# Nanobody Recognition of a Bacterial Four-Helix Bundle Protein

The target, a bacterial four-helix bundle protein: MNPDKFKQRTQQLAIEIIKLVDELPPNAVGQAVGNQLVRAGTSVGANYRAACRAKSTADMVNKLKIVEEEADETLYWLEILVQAGIVPATRISLLYDEMNQILSMTIASIKTLRARKSQH

The starting nanobody, numbered sequentially along its chain: QVQLQESGGGLVQAGGSLRLSCAASGYTFSNSTVGWYRQAPGKEREFVAAISSAGLIKYADSVKGRFTISRDNAKNTVYLQMNSLKPEDTAVYYCAADKSILSPDTYWGQGTQVTVSS

This is the structural model for those sequences.
């Protein structure tokens, strides 16, 4: 995946998450989960941009680990919304699938970078 | 009250192209996911493509690389560009939109016939 396409995909995800949270019920649970979801979901793209500016392979791996953590946390909060009966699974399936692909590609990128580093 | 209207269907030879449109009245797509589904005679309705409000897109494997979904929120319309059509693409094509993010209910159009001759 080239970095520009990855940046675009993570930005679209952030916008989709903002729109989802804006439509959550204005109650204590919707606000609490919504705040976490916005923070984690928008941080994926922000931290990927930081990884693109990494000063070394080790620095890039460290920053991509943050992308991985934020993507996984976003998936967790989406699962909470579904399991708690707040949002039907069918309504967030595209968002969930796209974030899961971002997570998988991030994990694969880290593995590739670590393999190159260990070769000396 | 709420109506989704498909258009652009018709008869086309294999290898040809068609562009389907789905326009809404009494409903605005701006915050909804819109999908295309199709049903051939004697078969179950199947997913073709979907586009979210922010532009996330998914295709069925059978149409990837041949079909392109897009949306124009100013016109309240979603399009399906179908290229390299095959006889197995023959079906009634339906557009569908969610009623809200919080509801499993879906608005469906009446469908438009696509027939691909060999």

All structures and binding effects here are model predictions, and experiments might show otherwise.

## Ala50 to glycine, Ser103 to leucine

Giving the starting binder glycine in place of Ala50 and leucine in place of Ser103 brought a large predicted loss of binding. In CDR2, Ala50 had rested against target Leu94, while in CDR3 the Ser103 backbone had hydrogen-bonded to target Arg91. The variant could not be placed reliably on the target, so the starting sequence remained the working design.

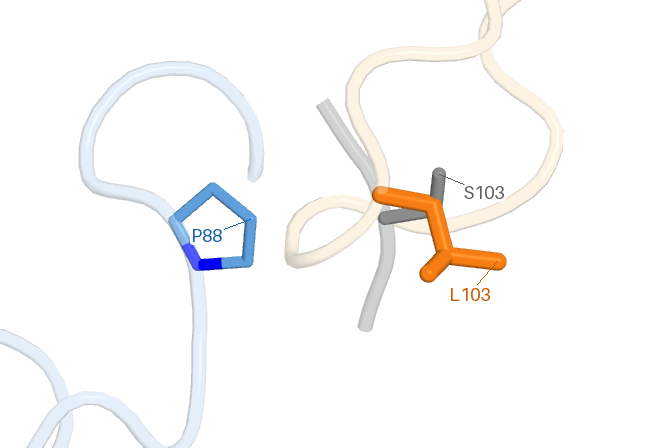
Leucine in place of Ser103, overlaid on the earlier pose near target Pro88, with the old side chain gray, the new one orange and target residues blue. These views use one predicted model apiece and draw its polar contacts as dashes; the description keeps to bonds found in a majority of the models.

## Lys58 to alanine, Ser100 to phenylalanine

Alanine in place of Lys58, with phenylalanine in place of Ser100, appeared highly unfavorable to predicted binding. Alanine could not keep the CDR2 lysine's salt bridge to target Asp97, and phenylalanine added bulk where the CDR3 backbone had bonded to target Arg91. No dependable pose emerged, and either swap might have been responsible.

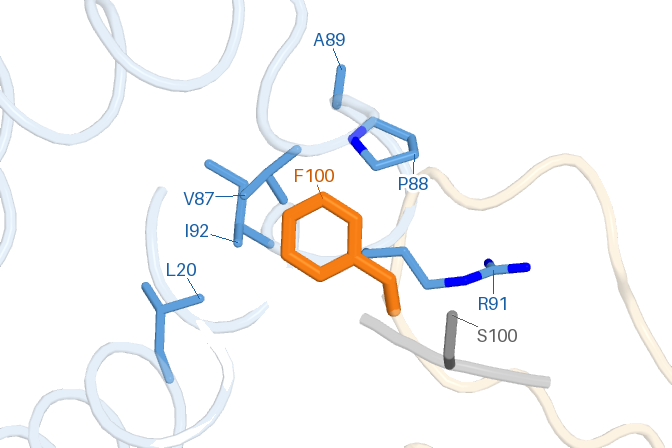
Phenylalanine in place of Ser100, overlaid on the earlier pose near target Leu20, Val87, Pro88 and Arg91.

## Ser100 to threonine

For modelled binding, threonine in place of Ser100 was severely detrimental. It kept the hydroxyl and added only a methyl group, yet the binder's position became uncertain. Branching so near the backbone may have disturbed the loop's hydrogen bond to target Arg91.

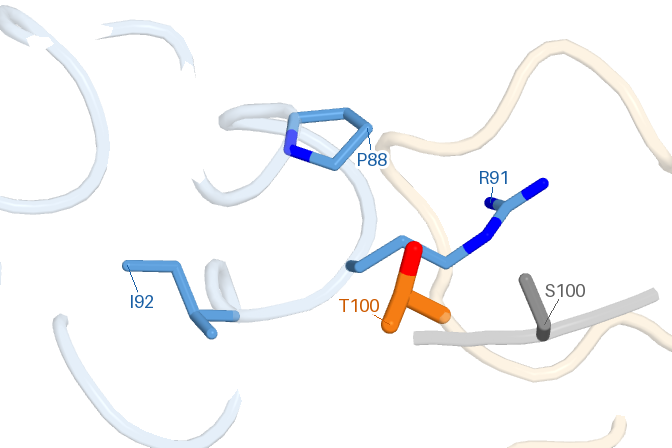
Threonine in place of Ser100, overlaid on the earlier pose near target Pro88, Arg91 and Ile92.

## Leu102 to methionine, Ser103 to tyrosine

The next variant carried methionine in place of Leu102 and tyrosine in place of Ser103, and the computed verdict was strongly destabilizing for binding. Leu102 had lain against target Pro25, next to the Ser103 backbone bond with target Arg91. A more flexible chain and a bulky ring arrived together, and without a trustworthy pose neither could be singled out.

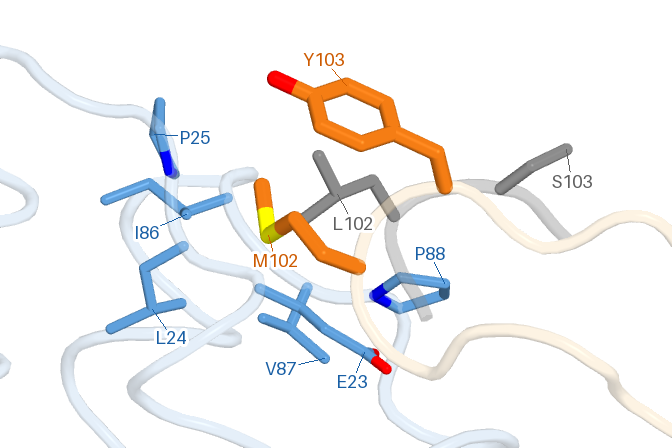
Methionine in place of Leu102 and tyrosine in place of Ser103, near target Glu23, Pro25, Val87 and Pro88.

## Pro104 to tryptophan

Tryptophan in place of Pro104 merited a look because it greatly impaired predicted binding. The proline had packed against target Pro88 and made a backbone hydrogen bond to target Arg91. The variant found no convincing placement, perhaps because proline's rigid ring had held CDR3 in shape or because the indole was too large.

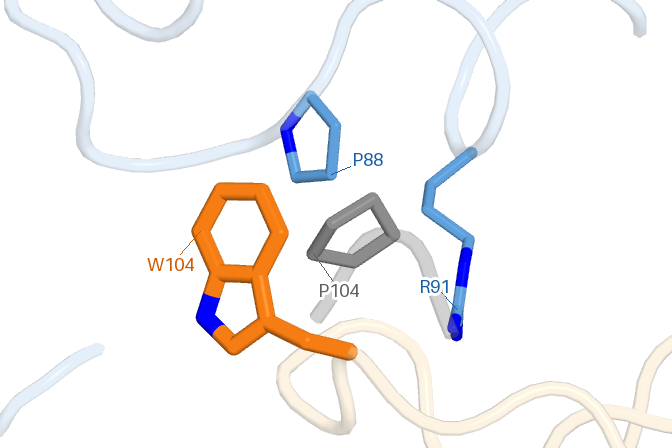
Tryptophan in place of Pro104, near target Pro88 and Arg91.

## Ser103 to aspartate

Set against the working design, the variant with aspartate in place of Ser103 was far inferior in modelled binding, and its pose was unresolved. A carboxylate near target Arg91 might have seemed complementary, but the serine had bonded to that arginine through its backbone. A nearby opposite charge was apparently not enough to make a swap fit.

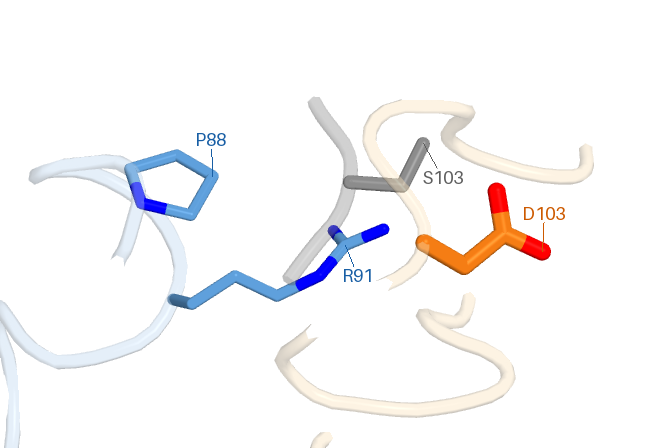
Aspartate in place of Ser103, near target Pro88 and Arg91.

## Ser100 to histidine, Ile101 to threonine

When the binder took on histidine in place of Ser100 and threonine in place of Ile101, predicted binding fell steeply. Ile101 had nestled against target Leu20, Glu23 and Arg91, where threonine would offer less nonpolar surface. Histidine also enlarged a position that had not tolerated even threonine. No reliable complex was available to distinguish these explanations.

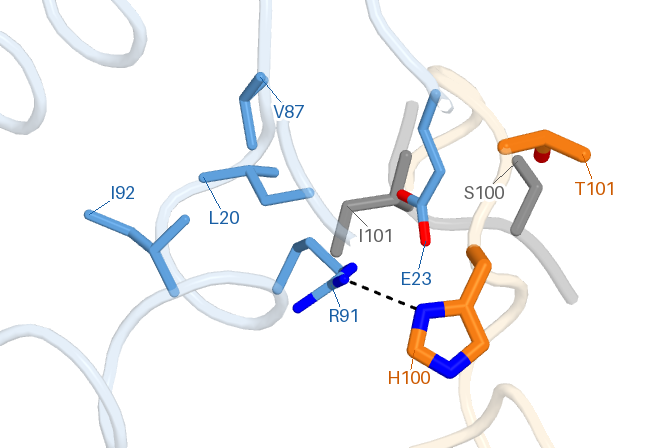
Histidine in place of Ser100 and threonine in place of Ile101, near target Leu20, Glu23, Val87 and Arg91.

## Asp98 to glycine

Glycine in place of Asp98 seemed very unfavorable to computed binding and left the pose in doubt. This CDR3 aspartate had both leaned on target Arg91 and formed a salt bridge with it. Glycine removed the whole side chain and freed the backbone, so the loss could not be assigned to charge alone.

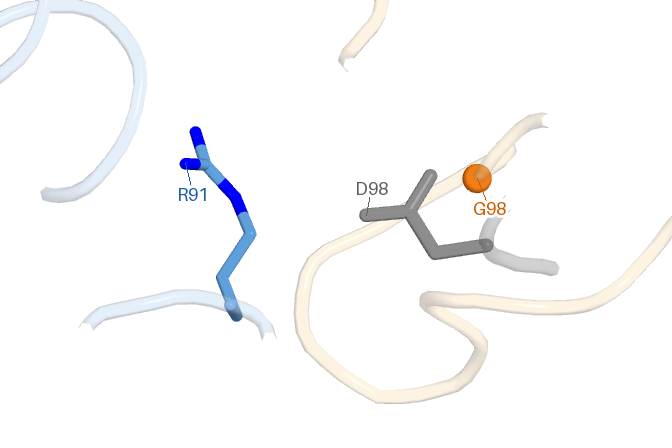
Glycine in place of Asp98, near target Arg91.

## Leu56 to tryptophan, Ser103 to tryptophan

Tryptophan in place of both Leu56 and Ser103 was deeply detrimental to predicted binding, with no credible pose. In CDR2, Leu56 had fitted among target Gln12, Glu16, Leu95 and Glu98. An indole may have overfilled that site, although the accompanying enlargement at binder position 103 could equally have accounted for the result.

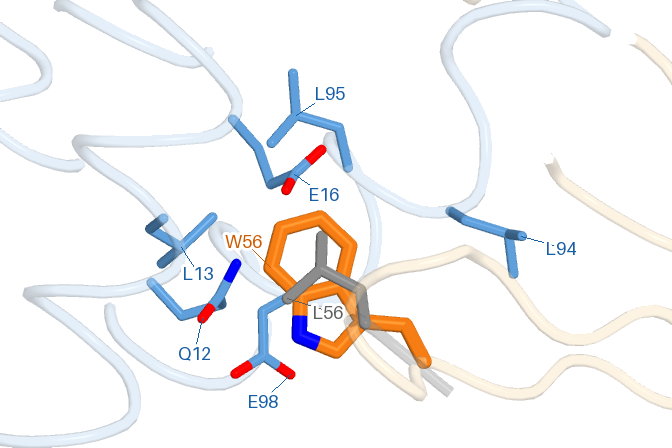
Tryptophan in place of Leu56, near target Gln12, Leu13, Glu16, Leu94, Leu95 and Glu98.

## Ser30 to threonine

The swap was threonine in place of Ser30, and the prediction was roughly neutral for binding. This CDR1 serine had only grazed target Lys19, and threonine made no lasting contact. The backbone bond from binder Ser53 to Lys19 also disappeared, at little apparent cost. The working design kept its serine.

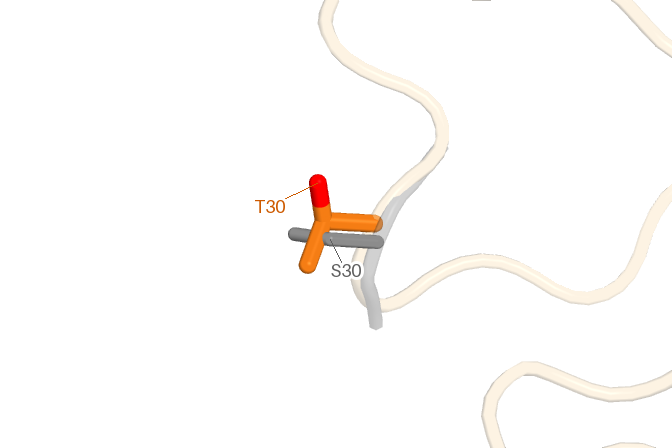
Threonine in place of Ser30, with no target residue close enough to be drawn.

## Asn31 to histidine, Ser103 to glutamate

Histidine in place of Asn31, with glutamate in place of Ser103, was notable for sharply weakening modelled binding. Asn31 in CDR1 had merely brushed target Lys19 and Glu23. The pose became uncertain, and the earlier aspartate result cast suspicion on the new acid at binder position 103 without clearing the histidine.

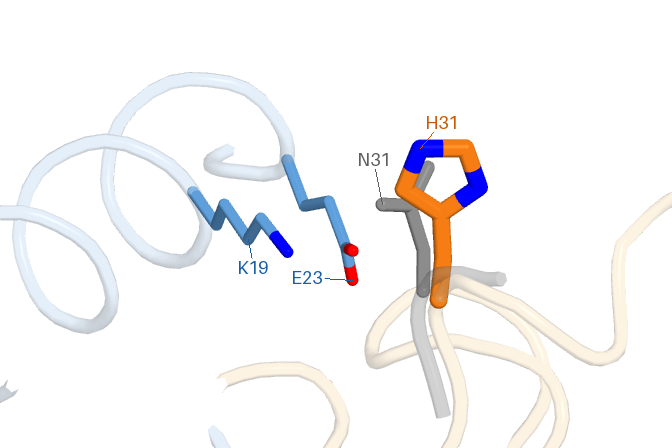
Histidine in place of Asn31, near target Lys19 and Glu23.

## Leu56 to isoleucine, Ser103 to glycine

The variant with isoleucine in place of Leu56 and glycine in place of Ser103 proved superior in predicted binding and became the working design. Isoleucine kept the leucine's contacts and also reached target Leu13 and Leu94, suggesting that its shape better matched the hydrophobic patch on these helices. Glycine preserved the backbone bond to target Arg91.

Elsewhere, binder Ser53 traded its bond with target Lys19 for one with Glu16, and binder Ser30 gained a backbone bond to Lys19. Binder Ile101 shifted its packing from target Arg91 to Lys19, and binder Leu102 left target Pro25. The gain belonged to the pair of swaps.

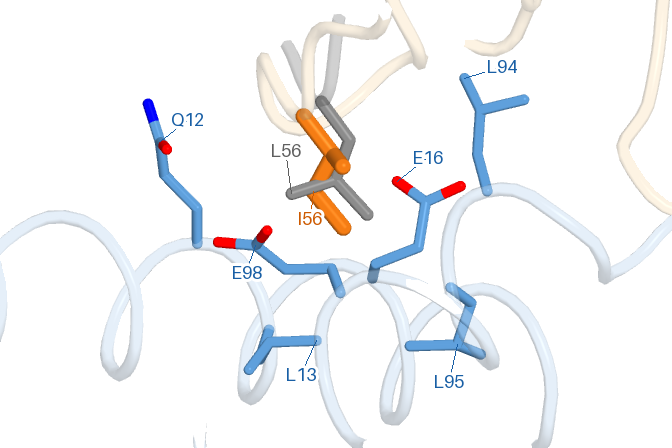
Isoleucine in place of Leu56, near target Gln12, Leu13, Glu16, Leu94, Leu95 and Glu98.

## Asp98 to asparagine

Once the working design took on asparagine in place of Asp98, computed binding improved, and the swap was carried forward. The salt bridge to target Arg91 gave way to a light touch. Meanwhile binder Ser100 gained a hydrogen bond to target Glu23, and binder Leu102 lost contact with target Leu24. Given the earlier glycine result, this position seemed to need a side chain but not a charge, and the neutral amide may have let CDR3 settle better.

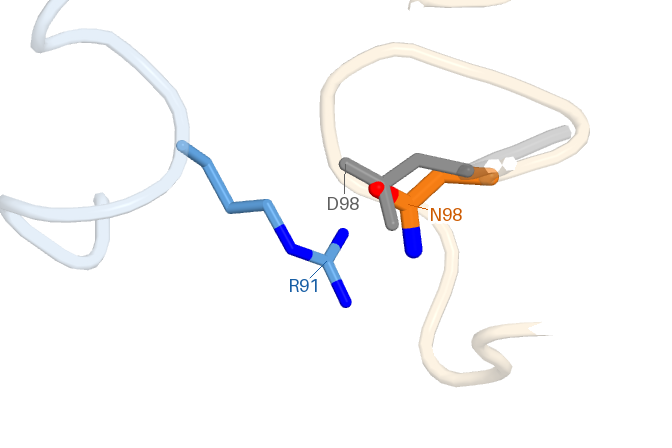
Asparagine in place of Asp98, near target Arg91.

## Ser53 to glycine, Gly103 to serine

Glycine in place of Ser53, with serine in place of Gly103, appeared favorable to predicted binding, and both entered the working design. In CDR2, Gly53 gave up the serine's hydrogen bond to target Glu16 and only skimmed Glu16 and Lys19. Binder Ser30 lost its bond to Lys19, while the restored Ser103 kept the backbone bond to target Arg91. These contacts did not explain the gain.

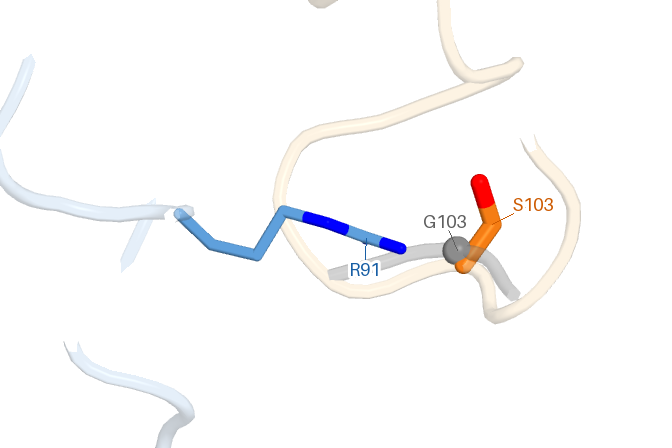
Serine in place of Gly103, near target Arg91.

## Asn31 to aspartate, Leu102 to arginine

For expected binding, aspartate in place of Asn31 with arginine in place of Leu102 was highly detrimental. By now Asn31 packed against and hydrogen-bonded to target Lys19. Leu102 lay against target Leu20, Glu23 and Val87, with a backbone bond to Glu23. Each new charge had a potential opposite partner nearby, yet no secure pose resulted.

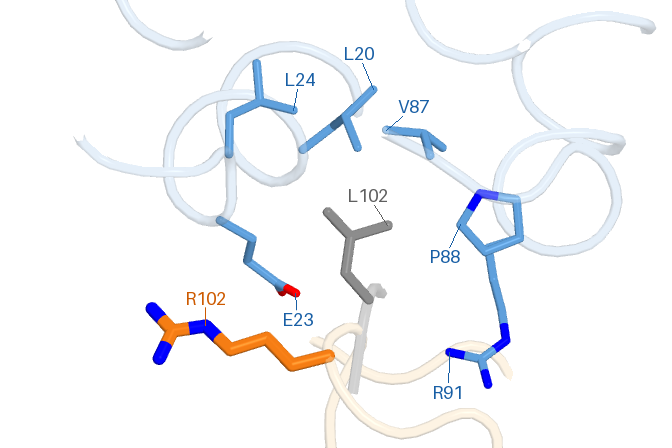
Arginine in place of Leu102, overlaid on the earlier pose near target Leu20, Glu23, Val87 and Arg91.

## Gly55 to aspartate

This variant placed aspartate at Gly55 in CDR2, and the modelled verdict was strongly destabilizing for binding. Both residues made only glancing contact with target Gln12, but the effects spread. Binder Lys58 left target Leu94, binder Ser100 lost its bond to target Glu23, and binder Ile101 left target Lys19, although binder Leu102 regained target Pro25. The loop may have needed a backbone conformation that glycine adopts most easily.

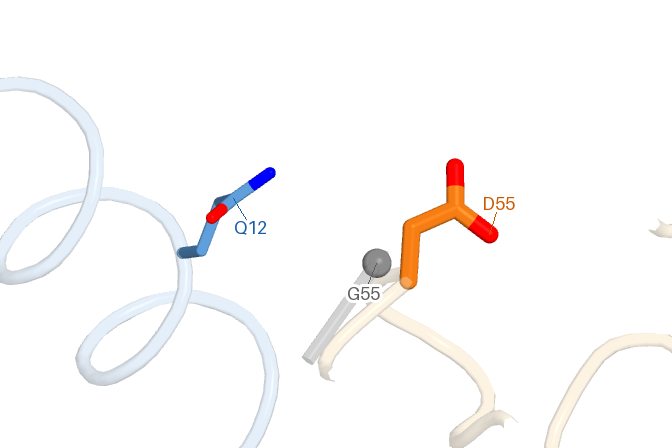
Aspartate in place of Gly55, near target Gln12.

## Leu102 to arginine

Arginine in place of Leu102, on its own, was instructive because it greatly impaired predicted binding. The leucine's packing and backbone bond were replaced by fleeting contacts with target Glu23, Leu24, Pro25 and Pro26. Binder Ile101 packed against target Arg91 again but lost its backbone bond there and its contact with Lys19. Binder Ser100 also lost its bond to target Glu23. The site around target Leu20 and Val87 probably could not accommodate a long, charged side chain.

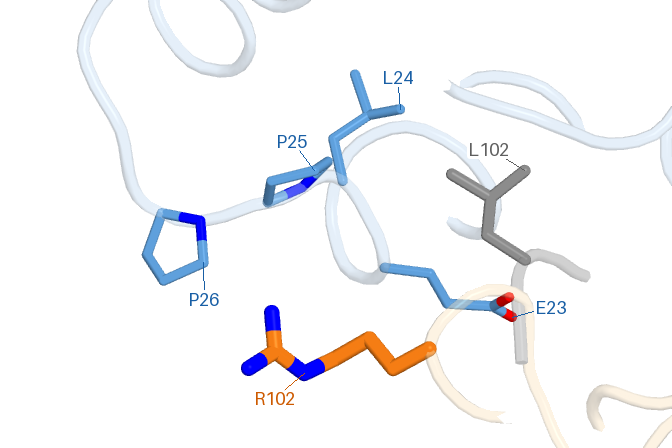
Arginine in place of Leu102, with the old binder overlaid on the new pose near target Glu23, Leu24, Pro25 and Pro26.

## Ala54 to glutamate, Gly55 to threonine

Compared with the working design, the variant with glutamate in place of Ala54 and threonine in place of Gly55 was far inferior in computed binding. Ala54 had sat against target Gln12, Ile15 and Glu16, with a backbone bond to Glu16. Crowding, repulsion between glutamates or loss of the glycine could each have been responsible, and the pose was too uncertain to decide.

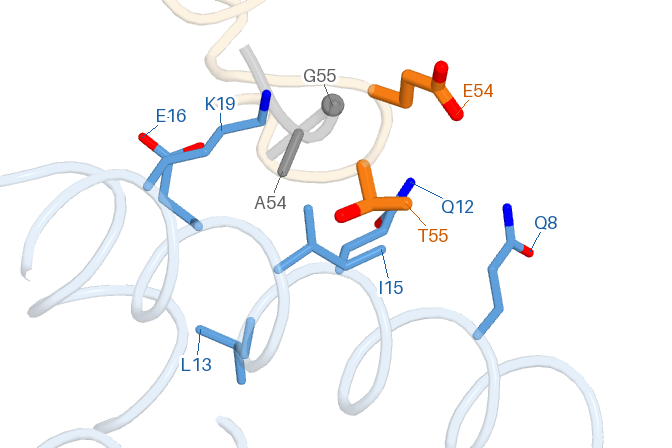
Glutamate in place of Ala54 and threonine in place of Gly55, overlaid on the earlier pose near target Gln12, Ile15, Glu16 and Lys19.

## Ser52 to leucine, Gly55 to isoleucine

With leucine in place of Ser52 and isoleucine in place of Gly55, the binder suffered a large predicted loss of binding. Leu52 packed against target Glu16, Leu94 and Leu95, and Ile55 against target Gln8, Arg9 and Gln12. However, the serine's hydrogen bond to Glu16 vanished, as did binder Ala54's backbone bond to Glu16 and its packing on Ile15 and Glu16. The added bulk seemed to displace CDR2 from its polar anchor.

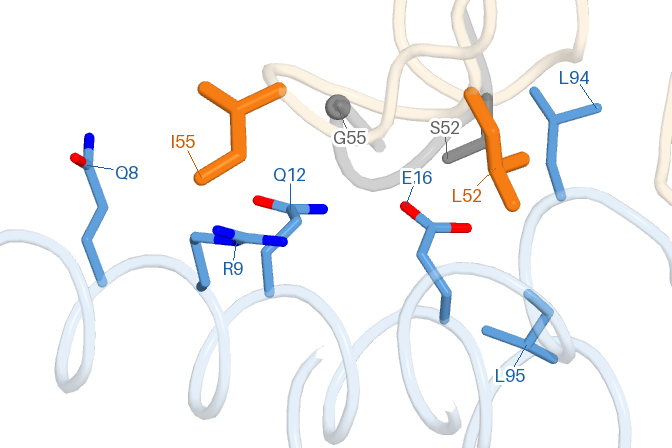
Leucine in place of Ser52 and isoleucine in place of Gly55, near target Gln8, Arg9, Gln12, Glu16, Leu94 and Leu95.

## The resulting design

The best design overall carried glycine in place of Ser53, isoleucine in place of Leu56 and asparagine in place of Asp98. Its interface was modelled with confidence, and its predicted binding was far better than the starting nanobody's.

Its sequence: QVQLQESGGGLVQAGGSLRLSCAASGYTFSNSTVGWYRQAPGKEREFVAAISGAGIIKYADSVKGRFTISRDNAKNTVYLQMNSLKPEDTAVYYCAANKSILSPDTYWGQGTQVTVSS

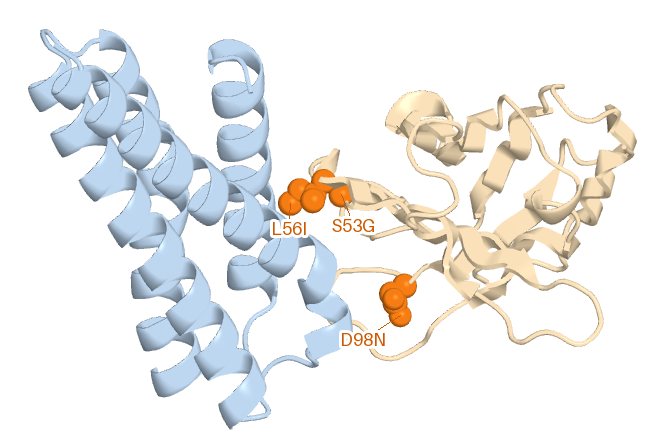
The whole final complex, with the target pale blue, the binder pale orange and the side chains that differ from the start as orange spheres.

## What the target wanted from a binder

In CDR2, the predictions favored small residues around target Glu16, with Ser52 and the Ala54 backbone supplying hydrogen bonds and glycines at positions 53 and 55. A medium aliphatic side chain, Ile56, suited target Leu13, Leu94 and Leu95. Binder Ala50 and Lys58 also covered Leu94, and the lysine paired with target Asp97. From CDR1, Asn31 offered a neutral hydrogen-bonding partner to target Lys19.

In CDR3, they favored hydrophobic Ile101 and Leu102 over target Leu20, with Ser100 bonding to target Glu23. Target Arg91 was held by the backbone of binder Ile101, Ser103 and Pro104, with neutral Asn98 preferred to aspartate alongside it.

The predictions argued against enlarging binder positions 100, 103 or 104, replacing Gly55, stripping the side chain from position 98, or putting arginine at 102. Overall, they favored compact side chains that preserved the backbone hydrogen bonds over added bulk or charge.